How mutations in a 70-residue minibinder change its predicted grip on the Skp chaperone

The target here is Skp from Ferrimonas, a periplasmic chaperone that keeps outer membrane proteins from aggregating on their way to the membrane. Structures and outcomes alike are computed; nothing below was measured in a lab.

Target sequence: MKKVIATAALMLATLAPAAHAEQKIAVIDMGAVIAQHPEREAVAQKMEQDFAERIAAVRSLQEELQELAQKMQKDAALMSDAQKTEMERKGQSLQADLQLKGQALEEDMQKRQNDEQRKILMQVQGAIQTVAEQGGYDIVLEARSVVFADEQHNISAKVLEAVTKGN

Starting binder: SEKVREILQKIYDLIEEYMDAFYDIAEQAEENGGNFFYVFKYEYISFMFVIQLIQLLLELERALDEEARN

Modelled complex:
Amino acid sequence: MKKVIATAALMLATLAPAAHAEQKIAVIDMGAVIAQHPEREAVAQKMEQDFAERIAAVRSLQEELQELAQKMQKDAALMSDAQKTEMERKGQSLQADLQLKGQALEEDMQKRQNDEQRKILMQVQGAIQTVAEQGGYDIVLEARSVVFADEQHNISAKVLEAVTKGN
Amino acid sequence: SEKVREILQKIYDLIEEYMDAFYDIAEQAEENGGNFFYVFKYEYISFMFVIQLIQLLLELERALDEEARN
């Protein structure tokens, strides 16, 4: 009984100094770091180039529909019933094609945006680990989850710099 | 009438759906710094909204004309 209590008290006493060890905490604004990532413009330009032909095709379909609608509005009184029916059928065909190609393009561009953002997030997370190790930080908190932090605890600029130098 | 009420409900649902879509695009663009992707998405969705809205407005006009004859 007394030996077990004394052992437990010693274990608690040794833990108290360790619990008093300094916890060095940093904060980061993840949204700001991701939004200011140095490769964002290059990634966006590459995406625009990769999708350029499909974007042009979708815009061409939109222009065809607009031109068809304007022609129908301007020339309706001069058109035969057969001409009106043919233009309505063409309009339905263009709209179906636009919806198919436009939706597929939007979905593919969304997936590409998500994939590129995921790559950026992984780079930022690696940079956070590097900065935390170099600065001796034990915990890094999202700034939006913290009511107050002194600016000296904010590592956003250091992480952004590390991402830039690390590629 | 029932037909007119159904068309008005479809118009309301369409407007609500596209307002939510515009809000999502604006929020994503703000979070991600904006780029050509969000410009294209906005332009495409706006175009599709206008087309679908015009189709429903034409259905509504025909339904109202039919009711006026009765």

The starting design lies against helices of the target, and almost all of its modelled contacts come from the binder's second helix. F36, F37 and F40 cover a patch around the target's I55, V58, L105 and M109. Further along, F47, M48 and I51 sit over L65, Q95 and L98. Polar contacts frame this greasy stripe: binder K41 pairs with the target's E106, E43 with R59, Y44 bonds to the backbone of Q103, and Q55 bonds to Q95. From the end of helix 1, N32 reaches R40 and Q117. Each mutant below is compared with the parent, meaning the best design so far.

The first mutant combined K41→A, F47→H and Q55→R. In the parent, K41 held a salt bridge with the target's E106 and a hydrogen bond to Q110, F47 lay against Q62, L65, Q66 and L98, and Q55 bonded to Q95. This mutant is predicted to bind far worse, and the parent stayed. The model gave no trustworthy placement, so there are no new contacts to read. One possible reason is that alanine at 41 leaves E106 without its charge partner, but the three changes can't be separated.

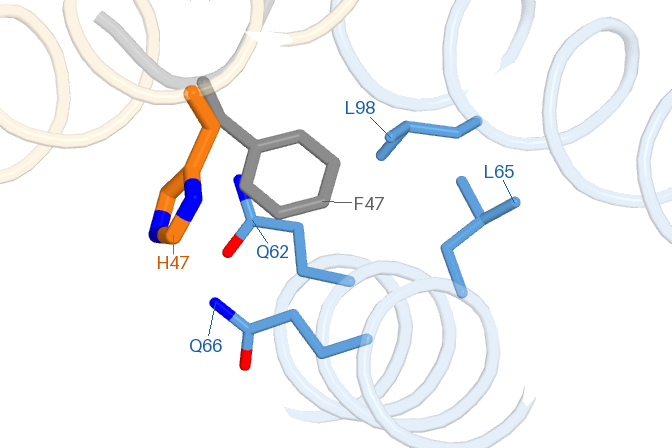
Binder F47→H laid onto the parent's pose, with the old side chain gray, the new one orange, and the target's Q62, L65, Q66 and L98 blue. Only one of the repeated predictions is pictured each time, with dashes for its possible hydrogen bonds; the text goes by what most predictions agree on, which may be fewer bonds.

Next came N32→D, G33→P, F36→W and Q55→S. N32 made its hydrogen bonds to the target's R40 (through its own backbone) and Q117, G33 only grazed R40, F36 touched M47, E48, I55 and M109, and Q55 still held Q95. The mutant is predicted to bind about as well as the parent, which was kept. D32 now formed a salt bridge with R40, and W36 kept F36's neighbors while adding A44. S55 reached nothing steadily. Perhaps the gains and losses simply cancelled.

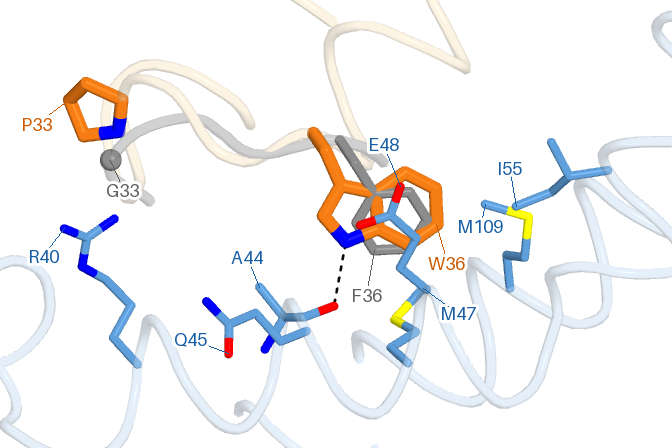
Binder F36→W and G33→P near the target's R40, A44, Q45, M47, E48, I55 and M109.

The third mutant carried F36→I, F37→G and F47→Y. F37 had covered the target's M109, Q110 and Q113; F36 and F47 had the contacts already described. It is predicted to bind much worse, so the parent was unchanged. Again the pose was unreliable. Glycine removes the whole side chain at 37, which may have cost a good deal of nonpolar contact, though the other two swaps may share the blame.

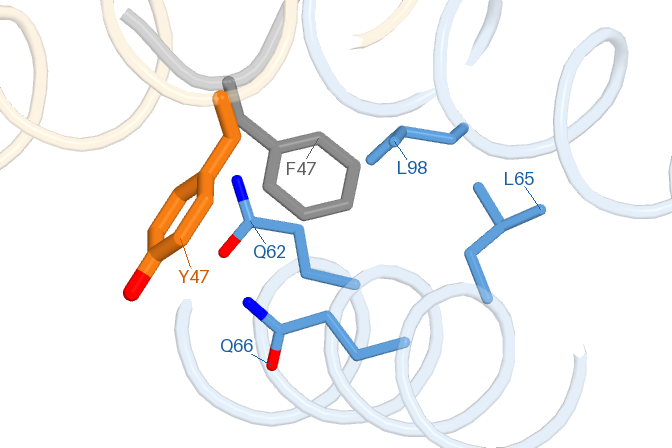
Binder F47→Y laid onto the parent's pose, with the target's Q62, L65, Q66 and L98.

Another mutant hit the same three phenylalanines with F36→W, F37→S and F47→T, replacing the same contacts around M47, M109 and L98 of the target. The prediction was far worse binding, and the parent held. No dependable interface came out of the model. Serine and threonine are smaller and more polar than phenylalanine, so a weakened greasy stripe is a fair guess.

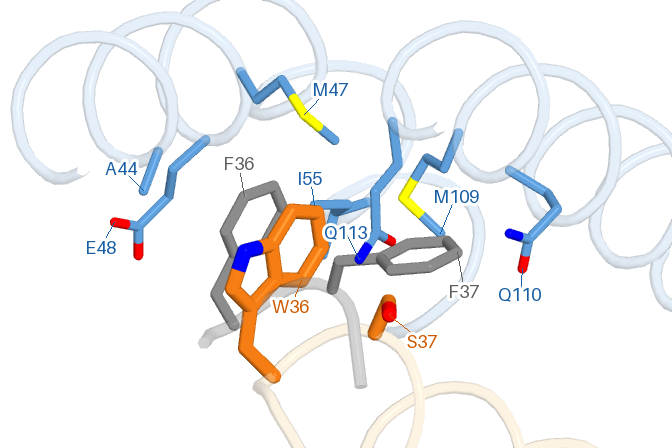
Binder F36→W and F37→S beside the target's A44, M47, E48, I55, M109, Q110 and Q113.

Then F36→P, F47→A and Q55→L were combined. At stake were F36's contacts with the target's M47, E48, I55 and M109, F47's with Q62, L65, Q66 and L98, and Q55's hydrogen bond to Q95. This mutant is predicted to bind better, and it became the new parent. The binder shifted on the target. P36 kept only a contact with A44, and A47 still met Q62 and L98. L55 now lay against E88, G91 and Q92, while F37 and F40 both gained E106. The new nonpolar contact from L55 may have helped, but no single change can claim the gain.

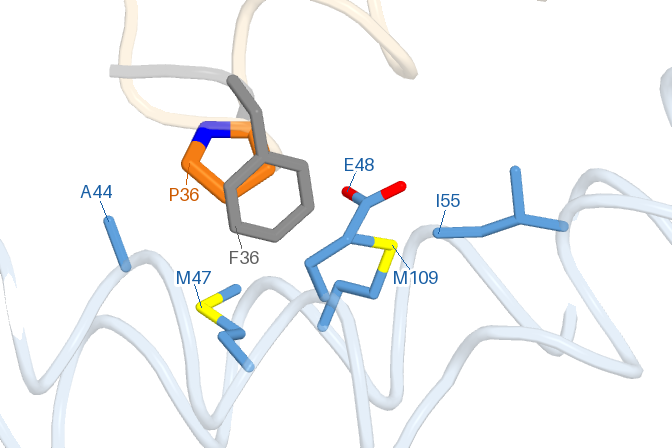
Binder F36→P near the target's A44, M47, E48, I55 and M109.

From this parent, A47→Y was made alone. A47 touched the target's Q62 and L98. The mutant is predicted to bind far worse, so the parent stayed. The interface could not be placed reliably. Because this was a single change, the penalty belongs to the tyrosine, and its bulk in a spot now occupied by a small alanine is the likeliest reason.

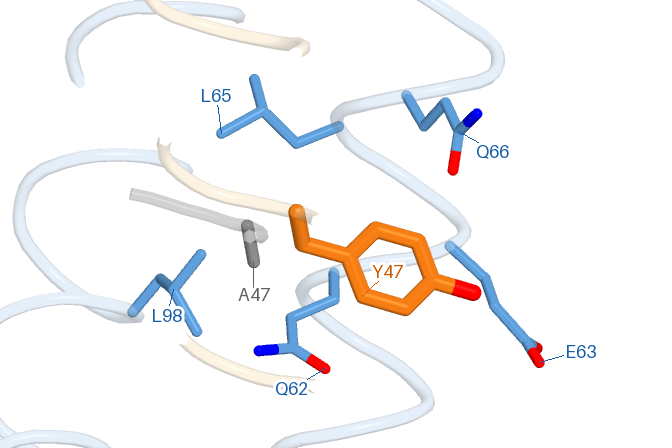
Binder A47→Y with the target's Q62, E63, L65, Q66 and L98.

F37→L, V39→K, E61→G and R62→V followed. In the parent, F37 touched the target's E106, M109, Q110 and Q113, V39 was at the edge near R59, E61 formed a salt bridge with K84, and R62 formed one with E88. The mutant is predicted to bind much worse and was dropped. L37 kept everything but E106, whereas positions 39, 61 and 62 had no steady contact. The loss of two salt bridges is a plausible cause.

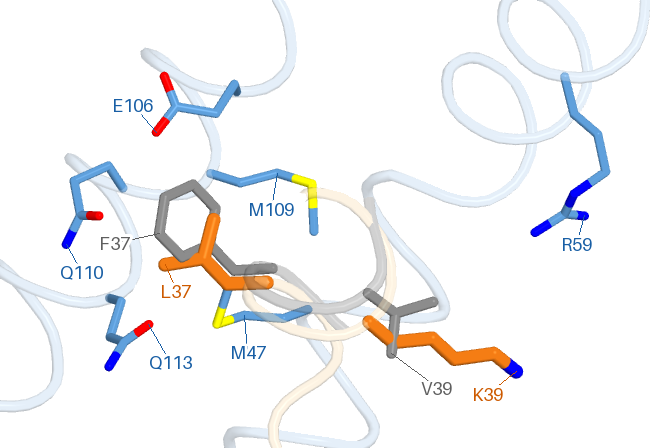
Binder F37→L and V39→K near the target's M47, R59, E106, M109, Q110 and Q113.

The next mutant had F37→K, A47→I, I51→V and R62→K. Beyond the contacts of F37, A47 and R62 just described, I51 sat against the target's L65, G91 and Q95. Binding is predicted to be far worse, leaving the parent in place. The pose could not be trusted. Lysine swaps an aromatic ring for a charged chain beside M109, which may hurt, but the set doesn't isolate it.

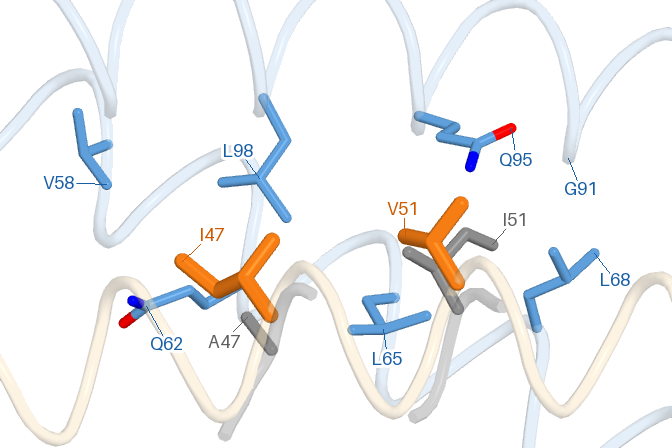
Binder I51→V and A47→I laid onto the parent's pose, with the target's V58, Q62, L65, L68, G91, Q95 and L98.

P36→R, F37→Q, I51→V and Q52→I were then introduced together. P36 touched the target's A44, F37 and I51 were as before, and Q52 only brushed Q95. This one too is predicted to bind far worse, and the parent carried on. No firm set of contacts emerged. Glutamine at 37 gives up a nonpolar ring for a polar chain, one possible reason among four changes.

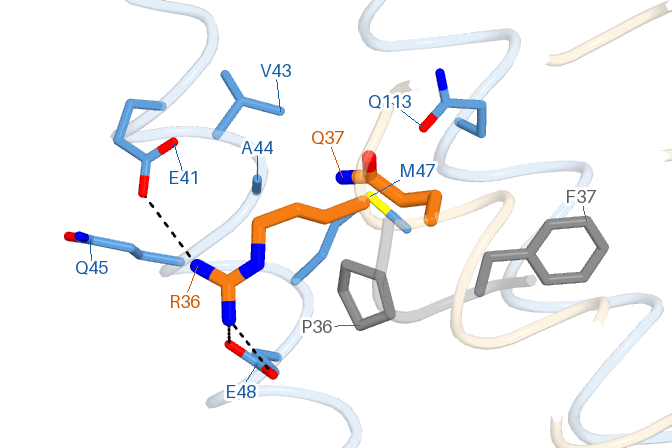
Binder F37→Q and P36→R near the target's E41, V43, A44, Q45, M47, E48 and Q113.

I51→V was also made by itself. I51 lay against the target's L65, G91 and Q95. On its own, the mutation is predicted to bind better, and it was carried forward. V51 touched the same three residues, so the contacts don't explain the gain. It does suggest that the two earlier failures containing I51→V owed their trouble to the accompanying mutations.

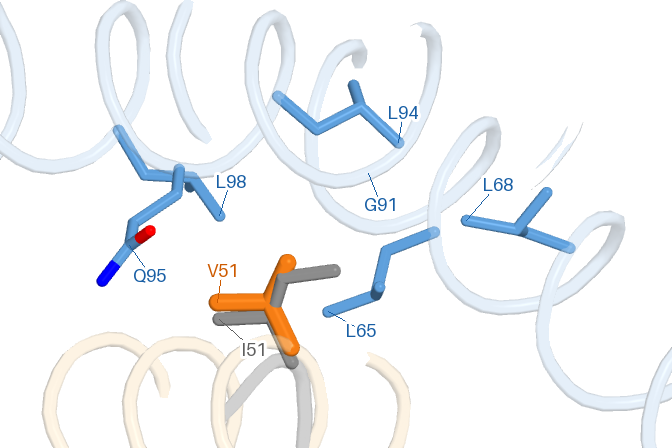
Binder I51→V with the target's L65, L68, G91, L94, Q95 and L98.

Q52→K was another single change, at a position that only skimmed the target's Q95. The mutant is predicted to bind about the same as the parent, which remained. K52 skimmed Q95 just as Q52 had. With so little contact at stake, a neutral result makes sense.

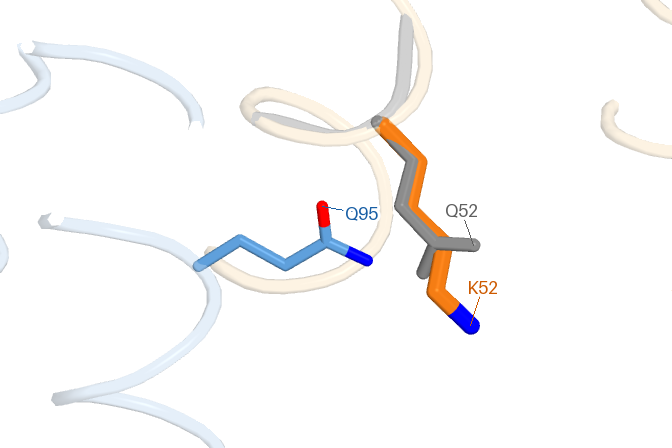
Binder Q52→K beside the target's Q95.

L58→W, also alone, replaced a leucine lying against the target's M72, K84, M87 and E88. It is predicted to bind worse, and the parent was kept. W58 picked up A76 but lost M87, and the binder shifted: P36 let go of A44, F37 of Q110, and N35 lost its hydrogen bond to Q113. The larger tryptophan probably didn't fit without moving the helix.

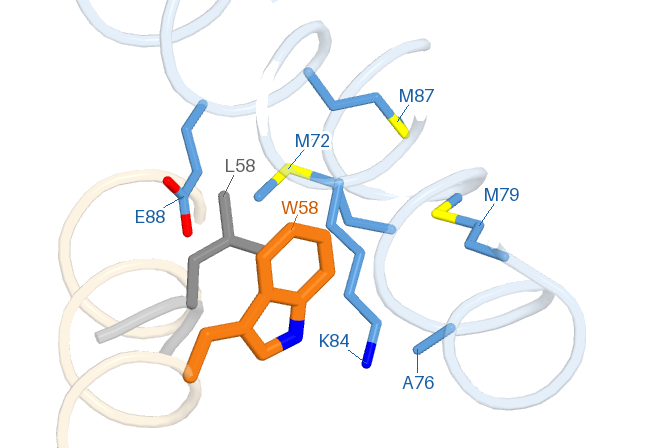
Binder L58→W with the target's M72, A76, M79, K84, M87 and E88.

F40→W, K41→I, M48→R and V50→N made up the next mutant. F40 touched the target's V58, G102, L105, E106 and M109, K41 was close to E106 and Q110, M48 met L98 and Q99, and V50 met L65. It is predicted to bind far worse, so nothing changed in the parent. The model offered no reliable pose. Arginine at 48 would bring a charge next to nonpolar L98, a possible but unproven cause.

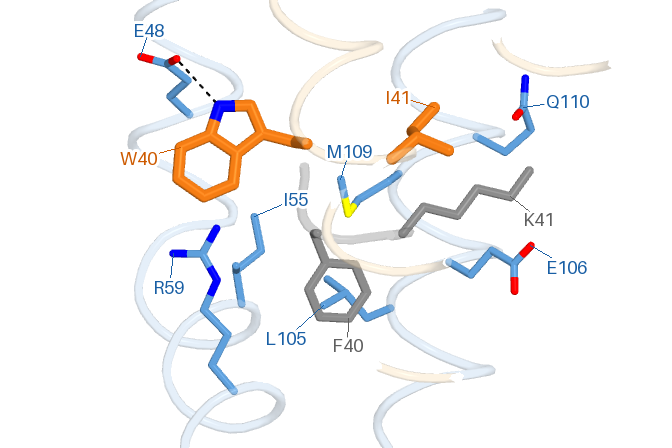
Binder F40→W and K41→I with the target's E48, I55, R59, L105, E106, M109 and Q110.

Another four came together: F37→V, I45→R, V50→Q and I54→F. F37 touched the target's E106, M109, Q110 and Q113, I45 had no steady contact, V50 lay on L65, and I54 lay on L68 and A69. The mutant is predicted to bind better and became the parent. V37 lost only E106, R45 formed a salt bridge with that same E106, and Q50 merely grazed its neighbors. F54 spread over L65, L68, A69, M72, M87 and G91. The new charge pair and the larger nonpolar ring are the likely contributors, though neither was tested alone.

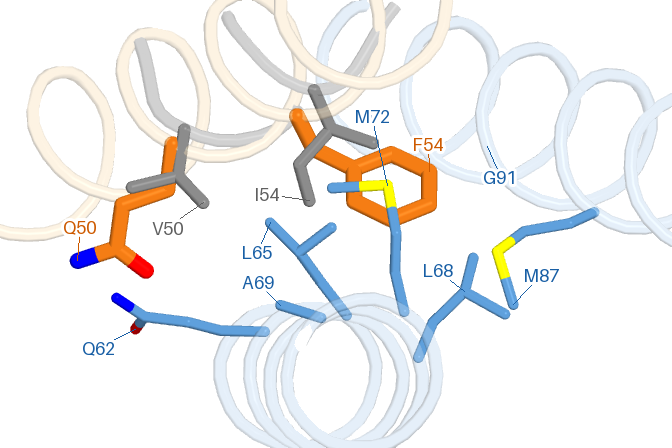
Binder I54→F and V50→Q with the target's Q62, L65, L68, A69, M72, M87 and G91.

N35→L, Y44→I, Q50→I and F54→I were changed next. N35 touched the target's M47 and hydrogen-bonded to Q113, Y44 lay against Q99, G102 and Q103, and Q50 and F54 were as just described. The prediction was worse binding, and the parent stayed. L35 kept only Q113, without the hydrogen bond. I44 touched G102 and E106, I50 regained L65, and I54 shrank back to L68 and A69. Losing the broad aromatic surface at 54 may be part of the cost.

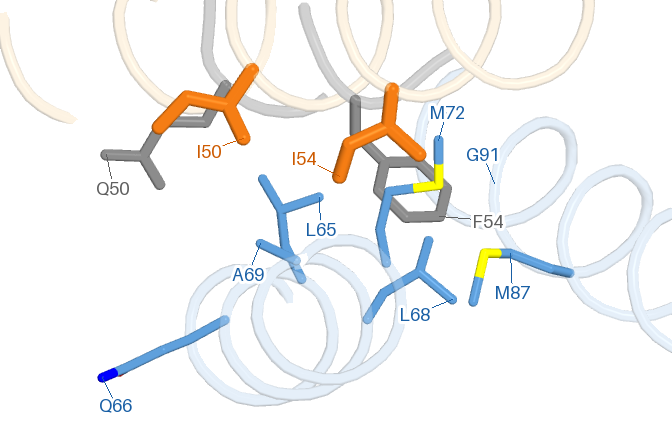
Binder F54→I and Q50→I with the target's L65, Q66, L68, A69, M72, M87 and G91.

The following mutant joined P36→W, F40→S, E43→Y and V51→L. P36 touched the target's A44, F40 covered V58, G102, L105, E106 and M109, E43 held its salt bridge with R59, and V51 met L65, L94, Q95 and L98. It is predicted to bind far worse and was not kept. W36 actually gained contacts with M47, E48 and I55, Y43 reached R59 and Q62, and L51 matched V51. S40, however, touched only M109. A small polar serine in place of a large ring is the plainest suspect.

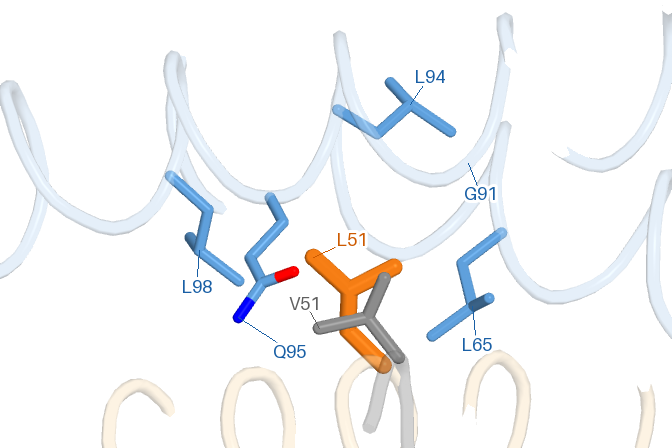
Binder V51→L with the target's L65, G91, L94, Q95 and L98.

A47→V, F54→I, L57→Q and L58→I came next. A47 touched the target's Q62 and L98, F54 had its wide nonpolar contact, L57 was near M72, and L58 lay against M72, K84, M87 and E88. This mutant is predicted to bind worse, so the parent remained. V47 swapped L98 for Q66, I54 kept only A69 and added Q73, Q57 hydrogen-bonded to Q73, and I58 held just M72 and Q73. Less nonpolar contact at 54 and 58 probably outweighed the added hydrogen bond.

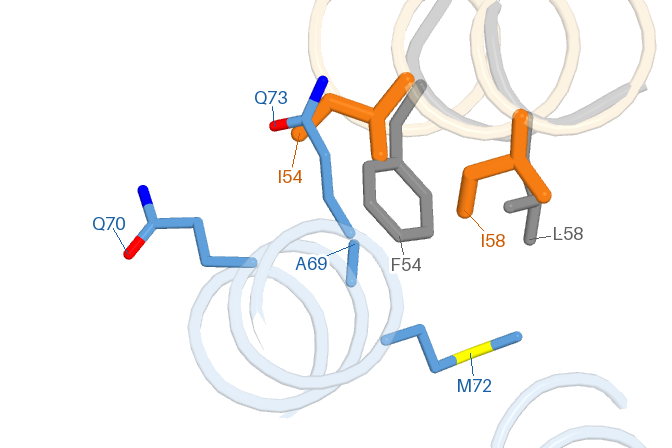
Binder F54→I and L58→I, the parent laid onto the mutant's pose, with the target's A69, Q70, M72 and Q73.

F40→M, K41→Q and R62→A were combined in the next mutant. F40 had the contacts listed above, K41 lay on the target's E106 and hydrogen-bonded to Q110, and R62 held a salt bridge with E88 plus hydrogen bonds to T85 and the backbone of D81. Binding is predicted to be far worse, and the parent was retained. M40 touched only L105, Q41 only E106, and A62 nothing steady. Alanine can't replace arginine's charge, which probably mattered, but the narrower contact at 40 may have too.

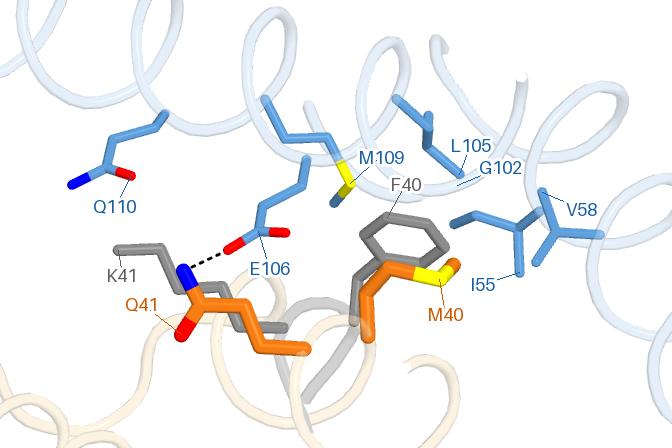
Binder F40→M and K41→Q with the target's I55, V58, G102, L105, E106, M109 and Q110.

That was the end of the series, so the best design is the parent that came from F37→V, I45→R, V50→Q and I54→F, built on the earlier gains. It is predicted to bind far better than the starting design, with a confidently modelled interface.

Final binder: SEKVREILQKIYDLIEEYMDAFYDIAEQAEENGGNPVYVFKYEYRSAMFQVQLFLLLLELERALDEEARN

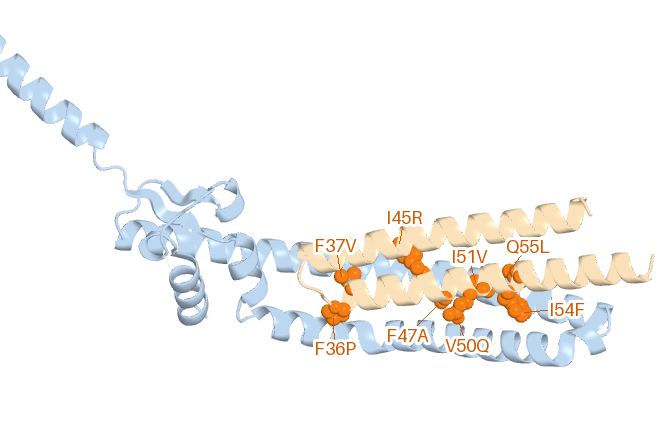
The whole final complex, target pale blue and binder pale orange, with the side chains that differ from the start as orange spheres.

What does this surface of Skp want from a binder? The predictions favor a nonpolar stripe along one helix, edged with well-matched charges.

At 40, phenylalanine stayed in every favored design, and W, S and M all appeared in much worse mutants, always with company. At 37, nonpolar F and V both featured in favored designs, while G, S, K and Q turned up only in failures; L did too, but alongside lost salt bridges. Position 47 favors alanine in the final setting: tyrosine alone was very costly, and V and I came in poorer combinations. Valine at 51 is the best-supported choice, since it helped by itself. Leucine at 55 and phenylalanine at 54 look favorable over the target's E88–Q92 stretch and its L65–M87 patch, though both arrived with other changes. Leucine at 58 is preferable to tryptophan, which was worse alone.

Around that stripe, the predictions favor keeping positive K41 and R45 near the target's E106, E43 against R59, E61 against K84, and R62 against E88. Mutants that removed the charge at 41, 43, 61 or 62 all did far worse, but never in isolation. Position 52 seems tolerant, at least of lysine.

The things to avoid are polar replacements at 37 and 40, extra bulk at 47 or 58, and giving up the charge pairs at the edge. It's also worth not judging a mutation by its company: I51→V sat in two failures before it helped alone.